The binder covered a mixed surface on its target, 2-amino-4-hydroxy-6-hydroxymethyldihydropteridine pyrophosphokinase from a Planctomycetota bacterium. An arginine-rich helix lay on one side, an exposed stretch of strand and loop ran through the middle, and a helical patch of charged and nonpolar residues lay on the other side.

Target sequence: MKIAYIALGSNVGDRGLILRRAIDLLRRRDGIVLRRVSALLETTPVGGPAHQRNYLNGAVEVETTLAPAELLSAMMEIEATLGRDRQAEQRWGPRTCDLDLLLMDDVIMETAELTLPHPRLHLRRFVLEPLAMIAPQAQHPVRFQTVAEILAELKD

Starting sequence of the 79-residue minibinder: MMTKEELEEFLKELFLKEAGAKLIKVEEYENYYVFIFEDEDGNTVQIIVEKEDLEDEEFVRENVRRNVEGFKAFKKRKR

Predicted structure:
Amino acid sequence: MKIAYIALGSNVGDRGLILRRAIDLLRRRDGIVLRRVSALLETTPVGGPAHQRNYLNGAVEVETTLAPAELLSAMMEIEATLGRDRQAEQRWGPRTCDLDLLLMDDVIMETAELTLPHPRLHLRRFVLEPLAMIAPQAQHPVRFQTVAEILAELKD
Amino acid sequence: MMTKEELEEFLKELFLKEAGAKLIKVEEYENYYVFIFEDEDGNTVQIIVEKEDLEDEEFVRENVRRNVEGFKAFKKRKR
Repeated sequence: MKIAYIALGSNVGDRGLILRRAIDLLRRRDGIVLRRVSALLETTPVGGPAHQRNYLNGAVEVETTLAPAELLSAMMEIEATLGRDRQAEQRWGPRTCDLDLLLMDDVIMETAELTLPHPRLHLRRFVLEPLAMIAPQAQHPVRFQTVAEILAELKD
Repeated sequence: MMTKEELEEFLKELFLKEAGAKLIKVEEYENYYVFIFEDEDGNTVQIIVEKEDLEDEEFVRENVRRNVEGFKAFKKRKR
């Protein structure tokens, strides 16, 4: 059994509902136990120009018996489920929800479909902020830094 | 065991005191609650609390405190 961290993001439709549905689907999946859920964060600019593409972002900590590839497959099925209404939205195009596997204990791997730790985790403030709420002490097994340390070093 | 009412009071007090944010919406779902807060600058945050976690009051309090700290840090970078 391993601890995994998953980033969630949505910038179309009812973003909050979409992310909460993603969390529900993760919770219901055999082999996944939901442990912690971050707050969901959005930047709401004051008087700024084009903000129609702001994301709502969060992160979850799960316990899982699934192998890394199986967990990724489950996540892709959830994304597909949330996008099943794509025929109504087909001409507007974008995904309704992005799920990214960030860390899975100390697993280090790279395949055509999956890289762990996520290759851009250490560069993404919108991932690191919600992740630090639930797992500030989680170690990046390649960088030998905690999530909190990586976030603190990230340039503004 | 923490009741919904106790949870809501804890959240309201902590977010107001620590982040200057007011509760603007509460939603209840089968397995969890959602609390939406907004500060004076229009920054919002959604706090999700699993109903089964309410059996472990200290766990819930710890998670809420982490959420407040994360929101405070998020707001700080916007100034």

All structures and changes in binding described here were predicted by computation, and none was measured.

At the start, the binder's sheet faced target Arg20, Arg27 and Arg28, and binder Gln46, on the third strand, paired backbone to backbone with target Leu40. The binder's third helix ran from target Arg36 past Met133 to Glu129. Each variant was made from the best design so far, called the parent, and its mutations were carried forward only if it improved on that parent.

Relative to the parent, I48L/R66K made the predicted interaction much weaker. On the binder's third strand, Ile48 had touched target Arg20, Val37 and Leu40, and leucine kept only the latter two. On the third helix, Arg66 had rested against target Met133 and hydrogen-bonded to the Ile134 backbone. Lysine did neither, yet remained near the like charge of target Arg36. Even conservative replacements could evidently lose contacts that depended on shape.

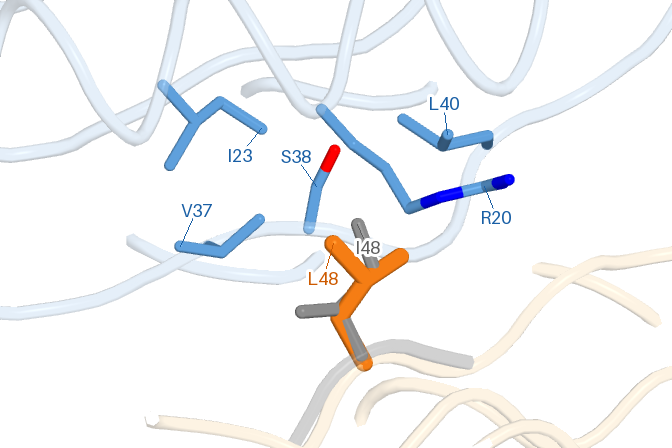
The I48L site is shown with target Arg20, Val37 and Leu40, with the old side chain gray, the new one orange and target residues blue. Dashes in these pictures mark polar contacts in a single prediction; the text goes by what most predictions agree on, which may be fewer bonds.

Introducing V45L lowered predicted binding. Binder Val45, on the third strand, had leaned on target Leu41, whereas leucine met Ala39. Binder Tyr32 also lost contact with target Arg27, and binder Asn63 lost its hydrogen bond to target Arg36, suggesting that the longer side chain disturbed the wider fit.

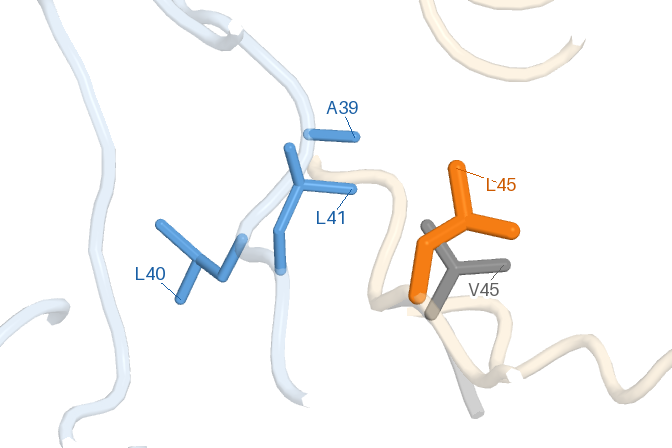
V45L is shown beside target Ala39, Leu40 and Leu41.

With Y29E/T44Q/G70L, the expected affinity decreased. Binder Tyr29, on the first strand, had hydrogen-bonded to target Arg20 and lain against it, but glutamate only grazed it here. Binder Gln44 gained a backbone pairing with target Glu42, and Leu70 reached target Ala132 and Met133. These additions apparently failed to offset the losses, which again included the binder's Asn63 bond to target Arg36.

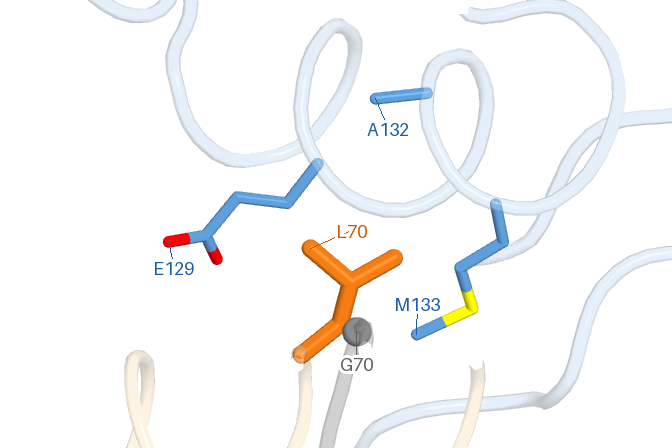
G70L is shown with target Glu129, Ala132 and Met133.

Next came E30G/V34K, which greatly worsened predicted binding. The complex could not be modelled reliably, so the new contacts were unknown. Binder Glu30 had formed a salt bridge from its loop to target Arg28, and binder Val34 had touched target Arg20. Removing an acid and placing a lysine by this positive helix plausibly made the charges clash.

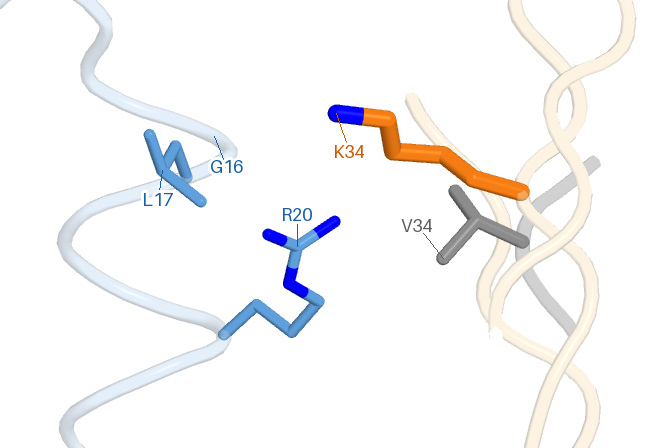
The V34K site is shown with target Gly16, Leu17 and Arg20.

The Y29Q/R66F variant's predicted affinity fell sharply. Binder Gln29 made no lasting contact where tyrosine had held target Arg20. Binder Phe66 merely brushed target Arg36 and Met133, and its ring could not supply arginine's hydrogen bond to the target backbone. Both sides of the interface thus lost contacts.

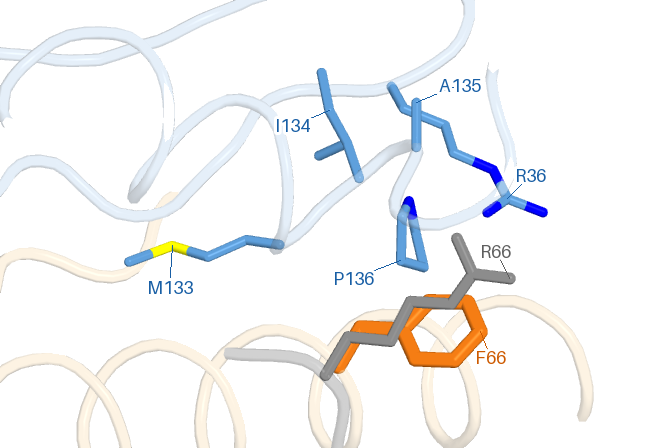
R66F is shown with target Arg36, Met133 and Ile134.

Compared with the parent, E30P/F74L gave a weaker modelled interaction. Proline removed the binder's salt bridge to target Arg28. On the third helix, binder Phe74 had covered target Leu41, Glu42 and Thr43, while the smaller leucine made only glancing contacts. Either loss could have contributed.

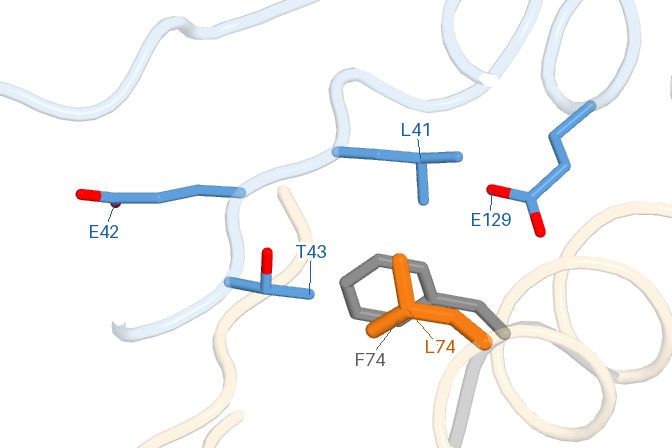
F74L is shown with target Leu41, Glu42, Thr43 and Glu129.

Introducing D53K/F59I/R66I lowered predicted binding severely and left the binder without a dependable placement. In the parent, binder Asp53 had skimmed target Arg35, Phe59 had lain against target Arg36, and Arg66 had bonded to the target's Ile134 backbone. A new positive charge near arginines and the loss of two long side chains were all plausible causes.

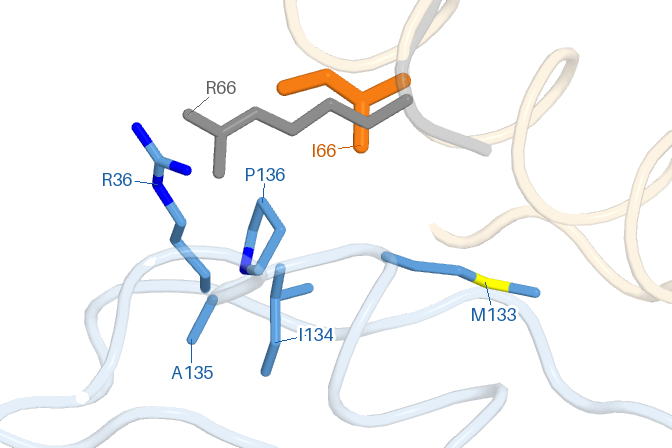
The R66I site is shown with target Arg36, Met133 and Ile134.

With E50F/N63Y/K78L, the expected affinity dropped steeply. Binder Phe50, on the third strand, still touched target Arg27 and Leu34 but lacked glutamate's salt bridge. Binder Tyr63 lost the hydrogen bond to target Arg36, and Arg66 lost its bond to the target backbone, while position 78 stayed peripheral. The added bulk seemed a poor substitute for these polar links.

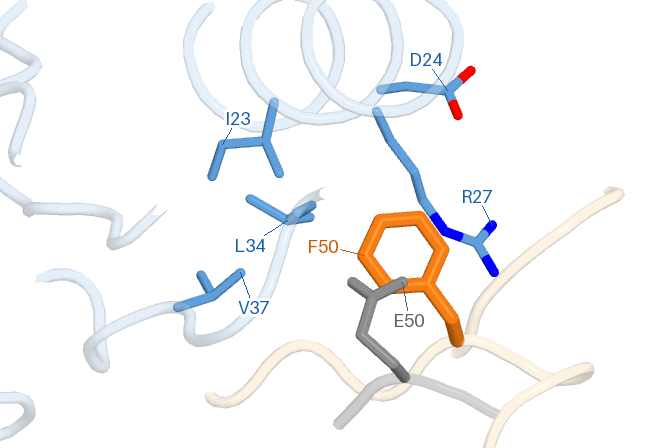
E50F is shown with target Asp24, Arg27 and Leu34.

Next came E50Q, which improved predicted binding and became the parent. Binder Gln50 kept its contact with target Leu34 but gave up the salt bridge to Arg27. Nearby, binder Asn31 gained a hydrogen bond to target Asp24, and binder Tyr32 moved from target Arg20 and Arg27 to Ile23 and the Asp24 backbone. The neutral amide may have let this corner settle more favorably, so a salt bridge was not automatically the best use of a position.

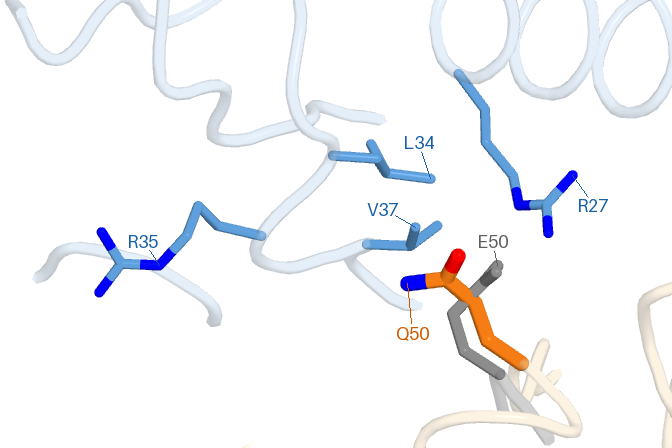
E50Q is shown with target Arg27, Leu34, Arg35 and Val37.

The N63Y/F74L variant's modelled affinity decreased greatly. Binder Tyr63 exchanged the bond to target Arg36 for contacts with Ser38, Met133, Ile134 and the Ala39 backbone, while binder Leu74 lost target Leu41. The whole binder shifted, undoing the recent contacts of Asn31 with target Asp24 and Tyr32 with target Ile23. The large ring may have found room only by displacing the rest of the interface.

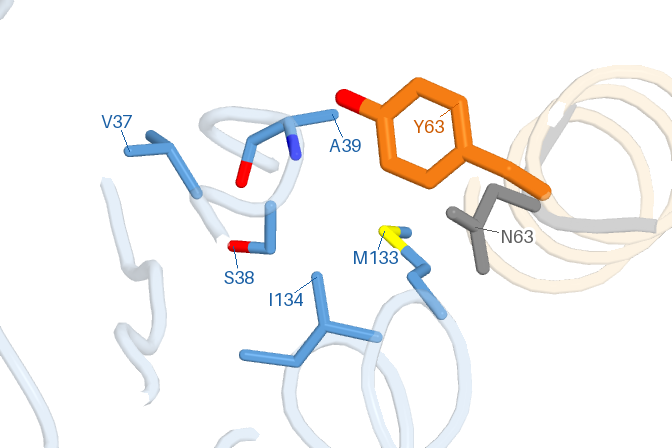
N63Y is shown near target Ser38, Ala39 and Met133, with the old binder laid onto the new pose.

Relative to the parent, E62R/R66H made the predicted interaction far weaker. Binder Glu62, on the third helix, had formed a salt bridge with target Arg36, whereas arginine found no stable partner. Binder His66 stayed against target Met133 but bonded to its backbone in place of Ile134's. Reversing a charge beside Arg36 was a likely cost, though it could not be separated from the change at 66.

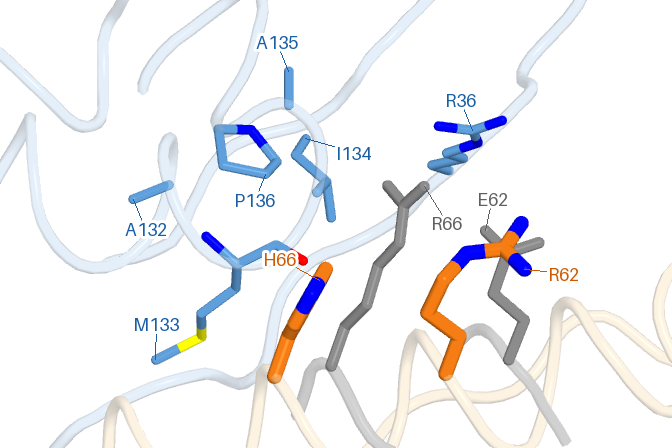
R66H and E62R are shown with target Arg36, Met133 and Ile134.

Introducing E52M/G70N reduced predicted binding drastically, and no trustworthy arrangement of the complex emerged. Binder Glu52, on the second helix, had formed a salt bridge with target Arg27 in this parent, which methionine could not do. Asparagine at 70 may also have placed a polar group awkwardly near target Met133.

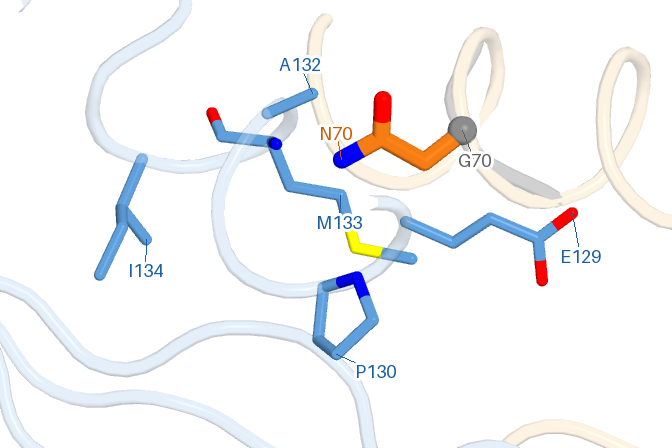
G70N is shown near target Glu129, Ala132 and Met133, with the variant laid onto the earlier design's pose.

With Y29E/V34T/A73I, the expected affinity increased, and this variant became the parent. Binder Glu29 now formed a salt bridge with target Arg20. On the second strand, binder Thr34 kept valine's contact with that arginine and added a hydrogen bond, as suited a similarly shaped side chain bearing a hydroxyl. Position 73 had no lasting target contact before or after. Because Y29E had earlier appeared in a weaker variant without forming this bridge, its value probably depended on its surroundings.

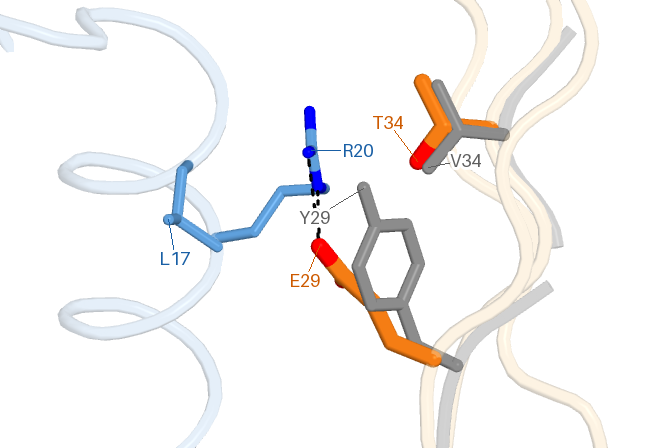
Y29E and V34T are shown with target Leu17 and Arg20.

Next came Y32L/G70L/K78Y, which left predicted binding about the same, so the parent stayed. Binder Leu32 lost tyrosine's hold on target Ile23 and Asp24, and Tyr78 had less contact with target Thr43 than lysine had. Binder Leu70 again reached target Ala132 and Met133. Gains and losses may have cancelled, and position 70 evidently could accommodate more than glycine.

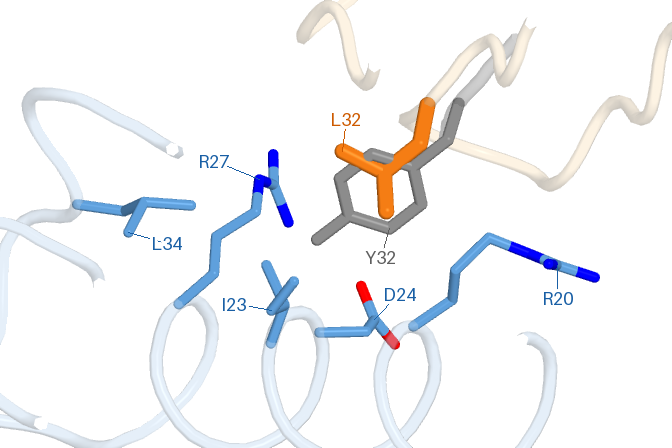
Y32L is shown with target Arg20, Ile23 and Asp24.

The F74L variant's predicted affinity decreased. Binder Phe74 had spanned target Leu41, Thr43 and Glu129, but leucine reached only Leu41. This mutation had twice accompanied others in weaker variants, and here it proved costly by itself, probably because it lacked the breadth of a ring.

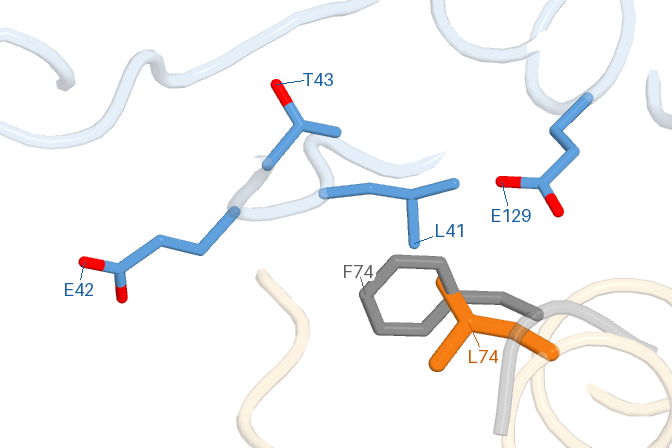
F74L is shown with target Leu41, Thr43 and Glu129.

Compared with the parent, N67L made the modelled interaction neither clearly stronger nor weaker and was not kept. On the third helix, binder Asn67 had touched target Ala39, and leucine added Ser38 and Met133. However, neighboring Arg66 lost both target Met133 and its bond to the Ile134 backbone. The two binder side chains appeared to compete for one patch.

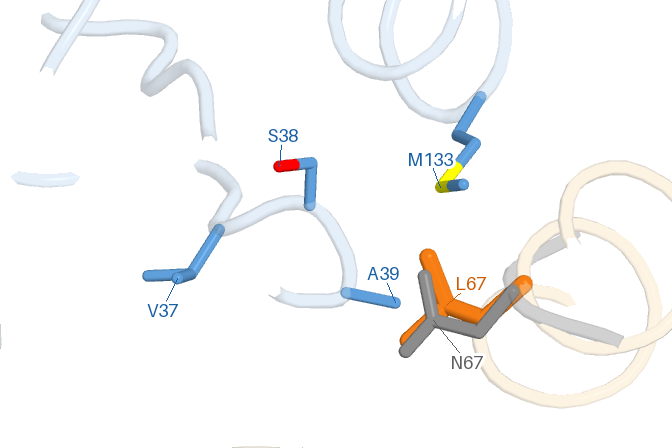
N67L is shown with target Ser38, Ala39 and Met133.

Introducing E27K/N63D/F71V lowered predicted binding. On the first strand, binder Lys27 replaced a salt bridge to target Arg20 with a like-charge encounter. Binder Asp63 turned its hydrogen bond with target Arg36 into a salt bridge, and position 71 remained marginal. Repulsion at Arg20 was the most plausible cost, although binder Asn31 also lost its bond to target Asp24.

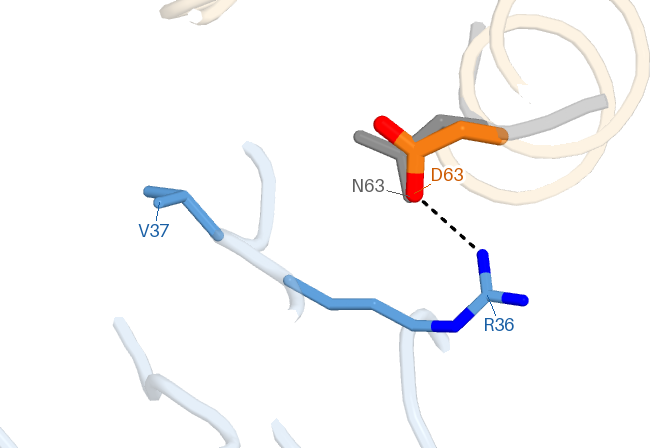
N63D is shown with target Arg36 and Val37.

With Y32F/F74H, the expected affinity rose, giving a new parent. Binder Phe32 lost tyrosine's hydrogen bond to target Asp24 but kept contact with it and Ile23, and added Leu34. Binder His74 still lay against target Leu41 and Glu129, and now hydrogen-bonded to Glu129 and the Glu42 backbone. Binder Gln50 also gained a bond to the target's Leu34 backbone. Each ring seemed better matched to the polarity of its site, though neither mutation was tested alone.

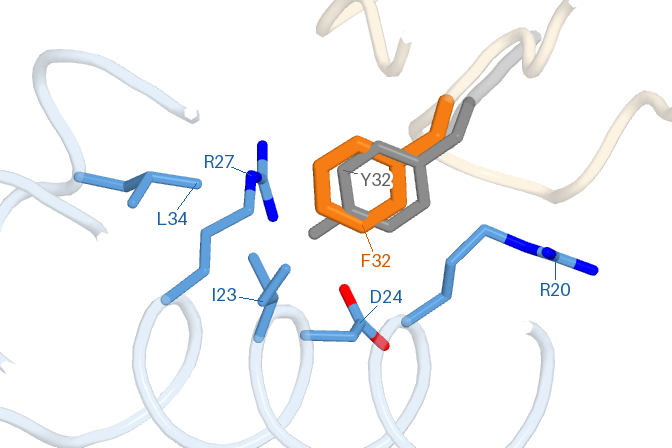
Y32F is shown with target Ile23, Asp24 and Leu34.

Next came I48A/Q50S/K78P, which worsened predicted binding. Binder Ala48 retained target Arg20 but lost Val37 and Leu40, and binder Ser50 no longer reached target Leu34. Position 78, already marginal, lost contact as proline. Shortening the two strand residues probably left the middle of the interface underfilled.

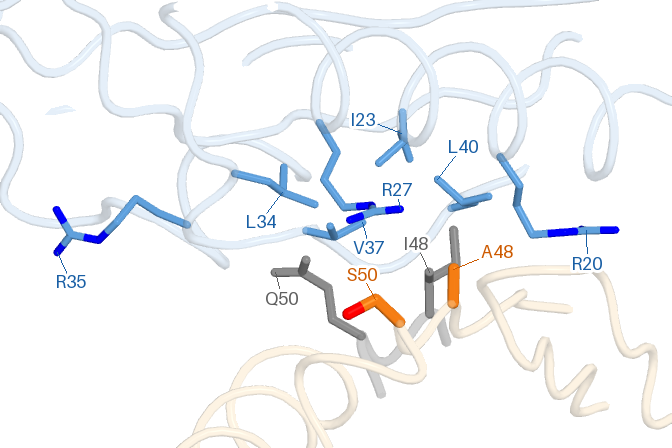
I48A and Q50S are shown with target Arg20, Leu34, Val37 and Leu40.

The best design overall was therefore the Y32F/F74H variant, carrying Y29E/Y32F/V34T/E50Q/A73I/F74H relative to the start. Its interface was modelled with confidence, and it was predicted to bind far better than the starting design.

Final sequence: MMTKEELEEFLKELFLKEAGAKLIKVEEEENFYTFIFEDEDGNTVQIIVQKEDLEDEEFVRENVRRNVEGFKIHKKRKR

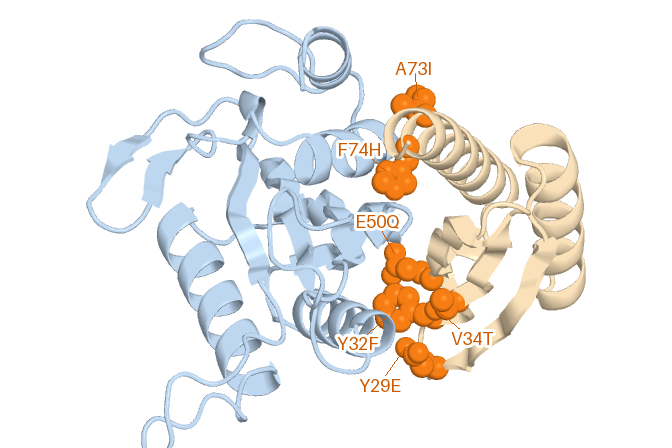
The final complex is shown with the target pale blue, the binder pale orange and the side chains that differ from the start as orange spheres.

The predictions favored surrounding target Arg20 with acids and hydrogen-bond acceptors, supplied by binder Glu27, Glu29, Thr34 and Gln46, with binder Glu30 and Glu52 meeting target Arg28 and Arg27. In the middle, they favored backbone pairing with target Leu40, valine over leucine at binder position 45, isoleucine at 48 and neutral glutamine at 50. Rings suited both flanks, with binder Phe32 against target Ile23 and Leu34, and binder His74 between target Leu41, Glu42 and Glu129.

Along the third helix, the predictions favored keeping binder Phe59 and Asn63 at target Arg36, and Arg66 at target Met133 and Ile134, although those positions were only changed alongside others. They disfavored variants that added positive charge facing the target's arginines, put tyrosine at binder position 63 or leucine at 74, or shortened the side chains at 48 and 50.